# Stepwise replacements in a 94-residue minibinder against a Magnetococcales phosphoribosyltransferase domain

The target is a phosphoribosyltransferase domain-containing protein from a Magnetococcales bacterium; the sequence shown may be one domain of it.

Target sequence: MMVRNKQSEPLAEMRPLIDQEHLQSCITEIARMILIDFANGHHSGHSPVIVVAMKSGFMFAADLLKALNQPWPVVFAWPRQDGIPMVIEGETLIRGRDVIVVDALMDSGGSQKRLHAWLMQHHAASVRFAILLHKTVDPSVLVPVFYLGFEVPDVRLVGYGLDEEQEYRGMAAVHTWWQQA

Starting binder sequence: MSEKKYEEATVYQNFVLPYDIPEGMTEEEAREKLVEEARELARRVVERHGLSESLLEEMKEDVQRQFDEFIESGPGDYFMFSLTYPYLRPVPSN

A model of the two together, with the target as the first chain:
């Protein structure tokens, strides 16, 4: 008599999608584009403010900031349960400034839309998004994405700041992540 | 009516597409399907940035060249390609 198999722990498979070399090349180019954009004098004469979308954006932001190598202000934005982002120490710093939002992943664009609305409500002079990864779902522009790294398959991604249950964030490359049923 | 201002900018975008050979499909058919999908992604870039149709054809040829190199170099599980092009974009304003 065959006993039903016990439900085993889910098996997870990870496969590299974007290695460290490609990530760094992309980030170097994005930094160059940002530096050119802000060297041309079409801005208010003030440096931009960098807003890092936490938590997933921290690895991308660290490498981008190192590549920029500028004394520009950096603040951090955290999602909240009510859908209103918390931008730590940003409320007065944002006013009248050009803003560059640094975010690791755009899927539906919902969190980006909410952060964009918050920044506009707090009187940012302009807002630009630097998005490392955009899933290849409908790419309609919901927010002003000026710097896009990779358009990627619509699969679960981990590594380089991206997590599953808070794991994998510290891995150097972006991986696909699959959980078998 | 004020004249709209434009600035020089660069399209820089990377794409990562899975390369699979589905059961019942030849390798040649799978490659043709993949490269055509990749060439059509250039249209999204053109539409997103308001680029010309002549640049679209240049992008498609660029994608084809990158795909040929991907195949020649021993293709892995993913075809990655890049589009890098100058363009003029409206100056951002609030």
């Amino acid at each position: 008599m065959m006993v039903r198999n016990k439900q085993s722990e889910p098996l997870a498979e990870m496969r590299p999608l974007i290695d460290q070399e490609h990530l760094q090349s992309c980030i170097t180019e994005i930094a160059r584009m940002i530096l050119i954009d802000f060297a041309n004098g079409h801005h208010s004469g003030h440096s931009p403010v960098i807003v890092v979308a936490m938590k997933s954006g921290f690895m991308f932001a660290a490498d981008l900031l190192k590549a920029l190598n500028q004394p520009w202000p950096v603040v951090f934005a955290w999602p909240r349960q009510d859908g209103i982002p918390m931008v730590i120490e940003g409320e007065t710093l944002i006013r009248g400034r050009d803003v560059i939002v640094v975010d690791a992943l755009m899927d539906s664009g919902g969190s980006q839309k909410r952060l964009h609305a918050w920044l506009m409500q707090h009187h940012a002079a302009s807002v630009r998004f630097a998005i490392l990864l955009h899933k290849t779902v409908d790419p309609s522009v919901l927010v002003p994405v000026f710097y896009l790294g990779f358009e990627v398959p619509d699969v679960r991604l981990v590594g380089y700041g991206l997590d599953e249950e808070q794991e994998y964030r510290g891995m150097a490359a972006v991986h696909t992540w699959w959980q078998q049923a | 009516m004020s004249e709209k201002k434009y600035e020089e900018a660069t399209v820089y975008q990377n794409f990562v597409l899975p390369y699979d050979i589905p059961e019942g499909m030849t390798e040649e058919e799978a490659r043709e399907k993949l490269v055509e999908e990749a060439r059509e992604l250039a249209r999204r870039v053109v539409e997103r940035h308001g680029l010309s149709e002549s640049l679209l054809e240049e992008m498609k040829e660029d994608v084809q060249r990158q795909f040929d190199e991907f195949i020649e170099s021993g293709p892995g599980d993913y075809f990655m390609f890049s589009l890098t092009y100058p363009y003029l974009r409206p100056v951002p304003s609030n």

Every structure and every judgement of binding below comes from computational prediction, not from measurement.

The site on the target combines three surfaces. Helices supply H22, C26, E29, I30, R32, M33, I36 and D37; strands supply R15, L17, I18 and T176; loops supply N40, H42 and the stretch from V145 to P153. It is partly greasy (L17, I18, F150, P153) and partly charged (E29, R32, D37, E151).

The starting binder meets this site mainly with its first strand. There, N14 and V16 pair backbone to backbone with the target's G149 and E151, Y12 lies over C26, E29 and M33, and V16 sits among L17, I18 and V152. From the binder's first helix, R44 forms a salt bridge with E151. From its second strand, M80 reaches I18, H22 and F150, while R89 forms a salt bridge with D37.

Each step is compared with the incumbent, the best design so far, which at first is the starting binder.

## 1. P18L

P18, near the end of the binder's first strand, makes only marginal contact with the target's P153. Replacing it with leucine is predicted to strengthen binding, and P18L is carried forward. L18 touches P153 no more firmly than proline did, and the one other change, binder E7 coming near the like-charged D37, should not help. The contacts therefore leave the gain unexplained.

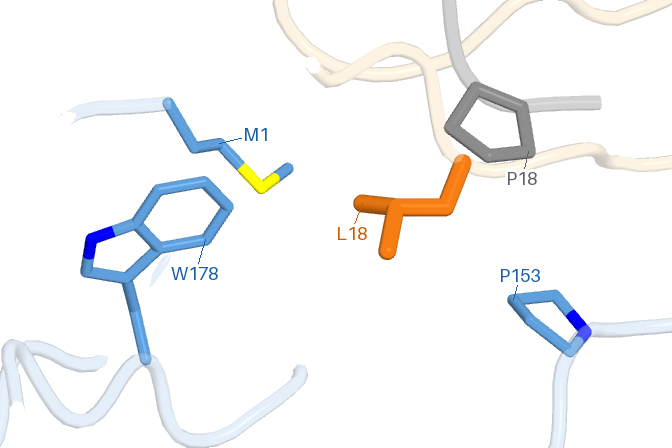
The replacement P18L, with the old side chain in gray, the new one in orange and the target's M1, P153 and W178 in blue. Here and below, any dashes link polar atoms that lie close in one sampled model; only those that persist from model to model count as bonds in the text.

## 2. R48F + R89A + V91F

This step joins three replacements. R48, on the first helix, has no steady target contact; R89, on the second strand, holds its salt bridge with D37; V91, in a loop, lies at the edge of H42. The modelled interaction gets much weaker, and the incumbent stays. None of the three new residues can be placed reliably against the target. Alanine cannot keep the charge pairing with D37, which may contribute, but the step does not separate the three.

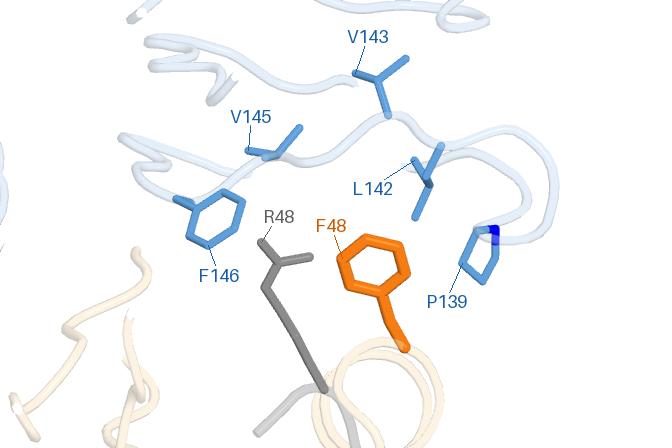
The replacement R48F near the target's P139, L142, V143, V145 and F146.

## 3. Y12V

Y12, on the first strand, rests its ring against the target's C26, E29 and M33. Cutting it back to valine is predicted to weaken binding, so the incumbent is kept. V12 has no steady contact, the pose shifts, and N14 loses its backbone pairing with G149. New contacts appear, with T10's backbone hydrogen-bonding to R32 and L18 settling on P153, but they do not appear to compensate. Valine is probably too small to cover the surface that tyrosine covers.

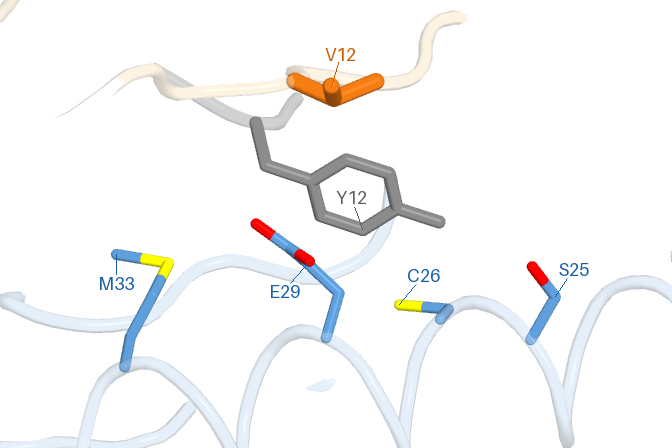
The replacement Y12V beside the target's S25, C26, E29 and M33.

## 4. R48D

Here R48 is replaced alone, by a residue of opposite charge. In the incumbent it has no steady contact with the target. The modelled interaction gets much weaker, and the replacement is dropped. D48 makes no steady contact either, but the pose moves: Y12 leaves C26 and N14 loses its pairing with G149, while L18 reaches P153 and Y78 gains P16 and a hydrogen bond to T176. Reversing the charge may disfavor the original pose, though no direct contact shows how.

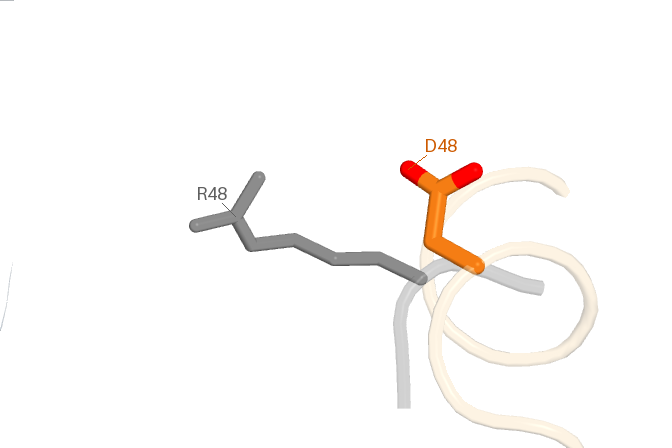
The replacement R48D, with the old binder laid onto the new pose and no target residue close enough to be drawn.

## 5. E7V + N14H + R44F

Three replacements come together again. E7 sits near D37, which carries the same negative charge; N14 pairs through its backbone with G149 and E151, hydrogen-bonds through its side chain to the backbone of G149, and touches F150; R44 forms the salt bridge with E151. Binding is predicted to weaken greatly, and the incumbent stands. V7 only grazes I36. H14 gains C26 and a hydrogen bond to E29 but loses the pairing with G149. F44 turns to P139, S140 and L142, giving up its charge partner. The pose shifts, and no single replacement can be blamed.

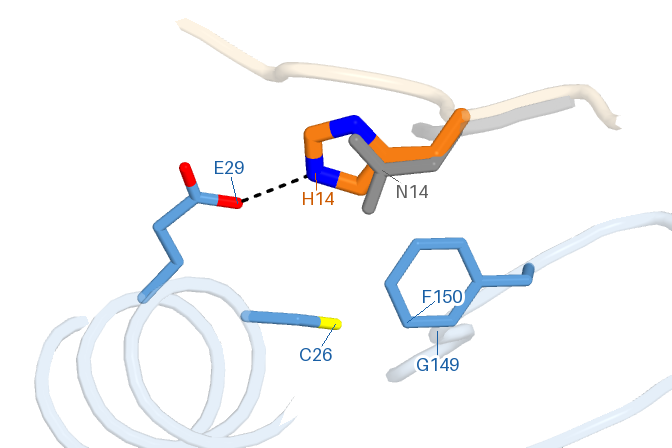
The replacement N14H near the target's C26, E29, G149 and F150.

## 6. R48A

R48, still without a steady target contact, is now trimmed to alanine. The modelled interaction gets weaker, though not as sharply as with aspartate, and the incumbent remains. A48 comes only to the edge of P139, and N14 loses its backbone pairing with G149. Together with R48D, this suggests that a positive charge is useful at position 48, even though the contacts do not show its role directly.

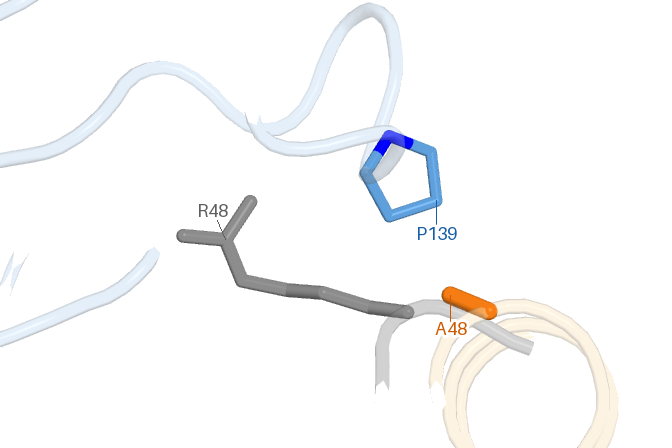
The replacement R48A near the target's P139, with the old binder laid onto the new pose.

## 7. L18D + D20W + P92Q

L18 lies at the margin of P153, D20 in the following loop has no steady contact, and P92, in a loop near the binder's far end, rests on H42. With all three replaced, binding is predicted to weaken, and none is kept. D18 does find salt bridges with the target's R4 and K6, and W20 comes close to R4, but Q92 no longer holds H42. New charge pairs evidently do not guarantee a better prediction; which replacement costs most is unknown.

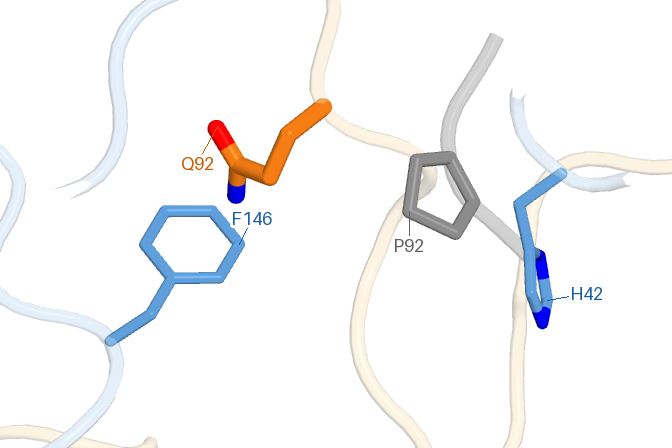
The replacement P92Q near the target's H42 and F146.

## 8. N14S

N14 is replaced alone, by the smaller serine. In the incumbent it pairs through its backbone with G149 and E151, adds a side-chain hydrogen bond to the backbone of G149, and touches F150. The replacement is predicted to strengthen binding and joins P18L in the new incumbent. S14 keeps the backbone pairing and F150 but gives up the side-chain hydrogen bond. Meanwhile Y12 comes to rest on G149, and E7 is no longer close to D37. The smaller side chain may leave more room for that tyrosine.

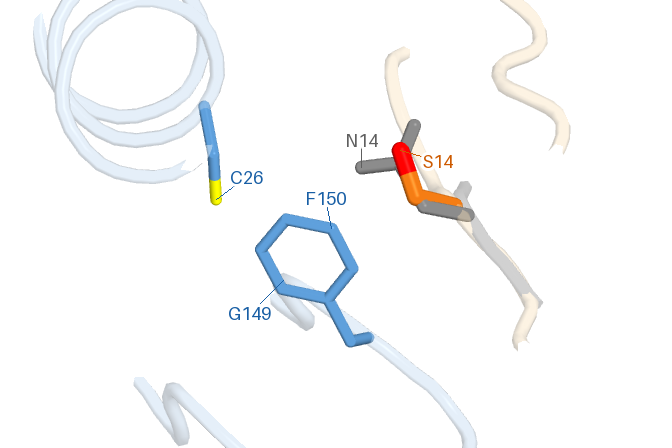
The replacement N14S near the target's C26, G149 and F150.

## 9. F15Y

F15, on the first strand, lies against the target's E151. Tyrosine keeps the ring and adds a hydroxyl group. Even so, the modelled interaction gets much weaker, and F15 is retained. Y15 still lies against E151, and no other contact is seen to change, so the contacts do not explain the size of the drop.

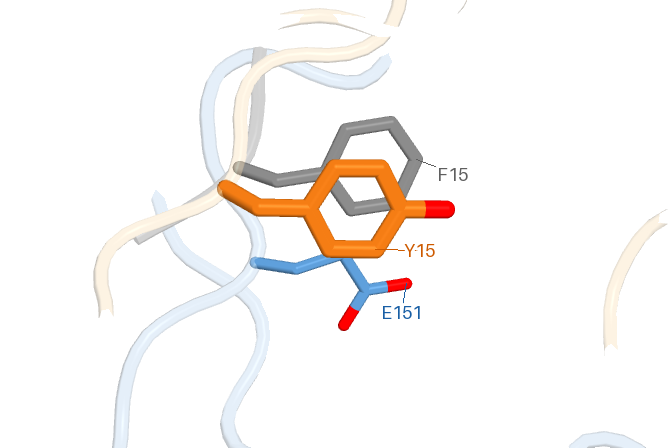
The replacement F15Y beside the target's E151.

## 10. E7L

E7, near the start of the first strand, touches only the edge of H42. Its replacement by leucine is predicted to weaken binding, and the incumbent stays. L7 settles against D37, A9 gains M33, and R89 gains contact with D37 and F146. But the pose shifts, and Y12 loses C26, E29 and G149. A greasy side chain beside an acidic residue is a poor chemical match, which may be part of the cost.

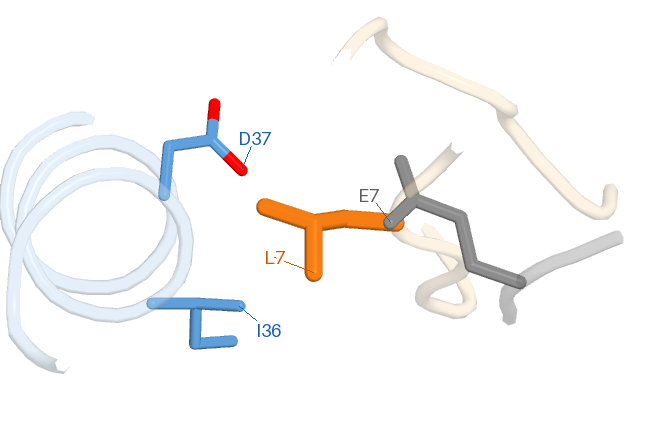
The replacement E7L near the target's I36 and D37, with the old binder laid onto the new pose.

## 11. L18F

L18 still makes only slight contact with P153, and phenylalanine offers a larger greasy surface. Predicted binding is essentially unchanged, so L18 stays. F18 does lie more fully on P153 and V155, and R48 gains L148. The added contact brings no visible benefit, which suggests that filling this edge of the site matters little.

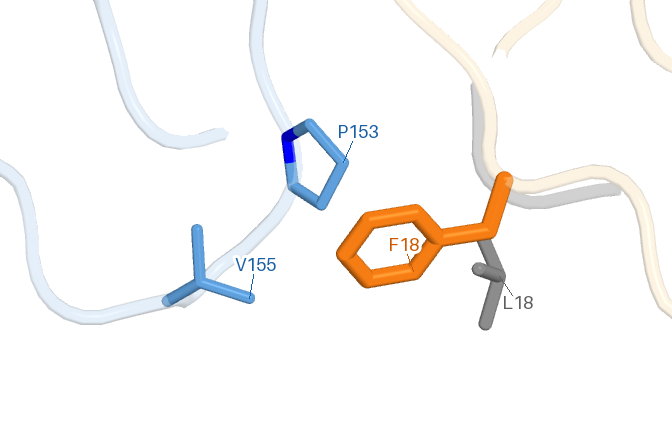
The replacement L18F near the target's P153 and V155.

## 12. V16I + L18P + P86E

V16, in the middle of the first strand, sits among L17, I18, V152 and P153 and pairs through its backbone with E151. L18 is at the edge of P153, and P86, on the second strand, has no steady contact. The three together are predicted to strengthen binding, and all are carried forward beside N14S; position 18 is proline again, as at the start. I16 keeps the backbone pairing and reaches F150, P18 now rests on P153, and E86 forms a salt bridge with R32. Better greasy filling and a new charge pair are both plausible reasons, but their shares cannot be separated.

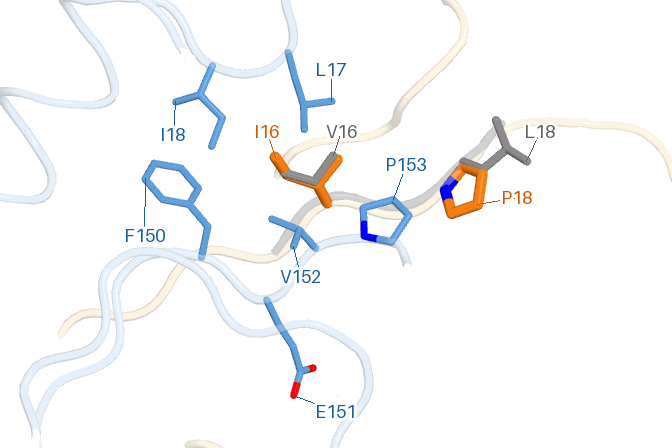
The replacements V16I and L18P among the target's L17, I18, F150, E151, V152 and P153.

## 13. L41V

L41, on the first helix, makes only slight contact with E151. Shortening it to valine makes the modelled interaction much weaker, and the incumbent is kept. V41 has no steady contact, Y12 loses G149, and R44 no longer lies against E151. T10 gains M33, Q13 a hydrogen bond to H134, and R44 one to the backbone of V137. The smaller side chain may disturb its neighbors, though the contacts hardly account for so large a loss.

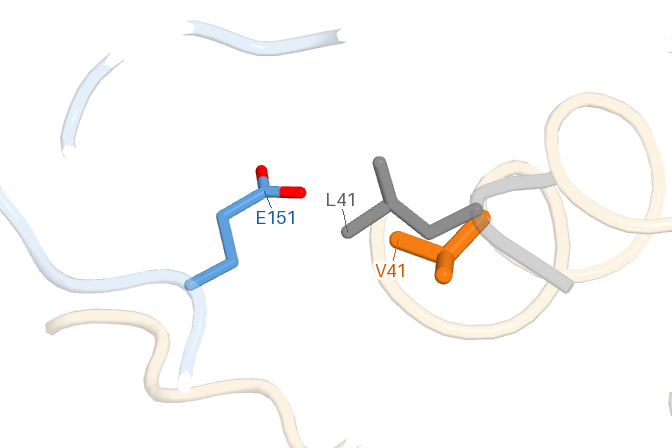
The replacement L41V near the target's E151.

## 14. I16W

I16 fits against L17, I18, F150 and P153 while its backbone pairs with E151. Tryptophan is also greasy but far bulkier. Binding is predicted to weaken greatly, and I16 remains. The model finds no reliable placement for W16, so there are no new contacts to read; the likeliest reason is that the side chain is too large for this space.

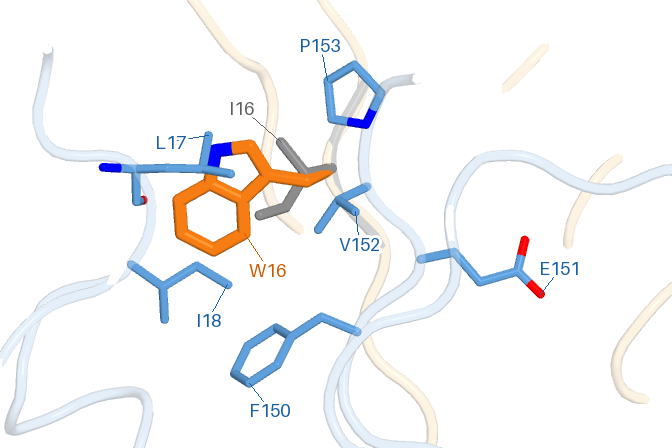
The replacement I16W among the target's L17, I18, F150, E151, V152 and P153.

## 15. E7L + Y12I + I16R

All three positions lie on the first strand. E7 hydrogen-bonds to H42, Y12 covers C26, E29 and G149, and I16 fills the greasy patch around L17, I18, F150 and P153. Replaced together, they leave a much weaker modelled interaction, and the incumbent stands. None of the new residues is placed reliably. A charged arginine suits a greasy patch badly, but the loss of the tyrosine ring and of E7 may count as well.

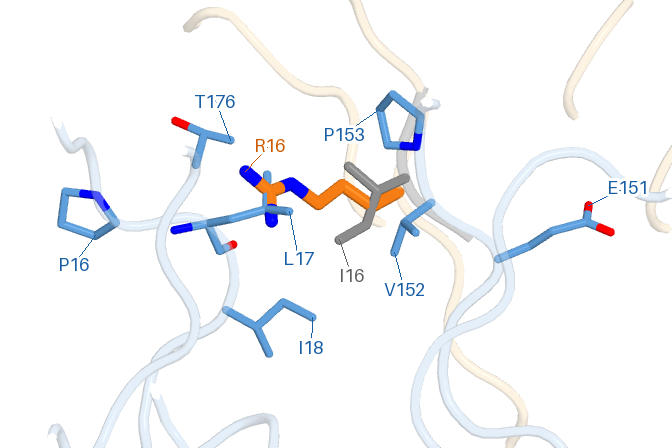
The replacement I16R near the target's P16, L17, I18, E151, V152, P153 and T176, with the variant laid onto the earlier design's pose.

## 16. S14N

S14 pairs through its backbone with G149 and E151 and touches F150. This step puts back asparagine, the starting residue. The modelled interaction gets much weaker, and serine is kept. N14 recovers its side-chain hydrogen bond to the backbone of G149, yet Y12 loses G149, T10 loses R32, and R44 no longer lies against E151. As in step 8, Y12 rests on G149 with serine and not with asparagine, which fits the idea that the smaller residue leaves it room.

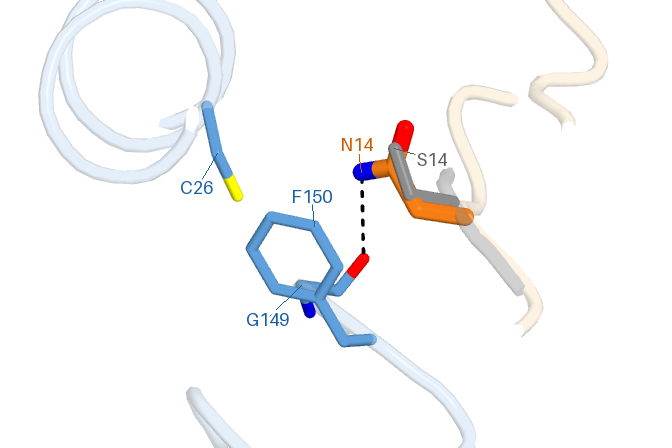
The replacement S14N near the target's C26, G149 and F150.

## The final design

The overall best is the incumbent from step 12. It differs from the starting binder by N14S + V16I + P86E, and its binding is predicted to be much stronger.

Final binder sequence: MSEKKYEEATVYQSFILPYDIPEGMTEEEAREKLVEEARELARRVVERHGLSESLLEEMKEDVQRQFDEFIESGPGDYFMFSLTYEYLRPVPSN

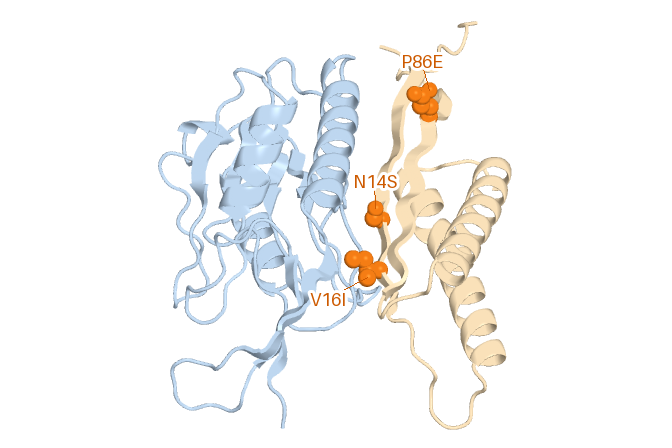
The whole final complex, with the target in pale blue, the binder in pale orange and the side chains that differ from the start as orange spheres.

## What this target wants from a binder

The predictions favor a first strand that pairs through its backbone with G149 and E151 and carries a fitted side chain at each position. Position 12 wants a tyrosine, whose ring covers C26, E29 and G149; valine is too small, and isoleucine fares badly in company. Position 14 wants a small serine: asparagine does worse despite its extra hydrogen bond, and histidine appears only in a failing combination. Position 15 prefers phenylalanine to tyrosine, for reasons the contacts do not show.

Position 16 wants a medium-sized greasy residue against L17, I18, F150 and P153. Isoleucine serves in the final design, though its advantage over valine is not isolated. Tryptophan is too bulky, and arginine, tested only in company, looks unsuitable.

Around this core, charge should be matched. R44 faces E151, R89 faces D37 and E86 faces R32, although none of these pairs is tested alone. Arginine is favored at position 48, where the final model has it touching L148 and hydrogen-bonding to the backbone of V145; alanine is worse and aspartate worse still. Glutamate at position 7 can hydrogen-bond to H42, and leucine there is predicted to cost binding. On the helix, L41 should keep its full size.

Position 18 is more forgiving: proline, leucine and phenylalanine all appear in competitive designs. What to avoid is bulk or charge in the greasy patch, a lost tyrosine at position 12, and trust in a new contact for its own sake, since several replacements gain contacts and are still predicted to bind less well.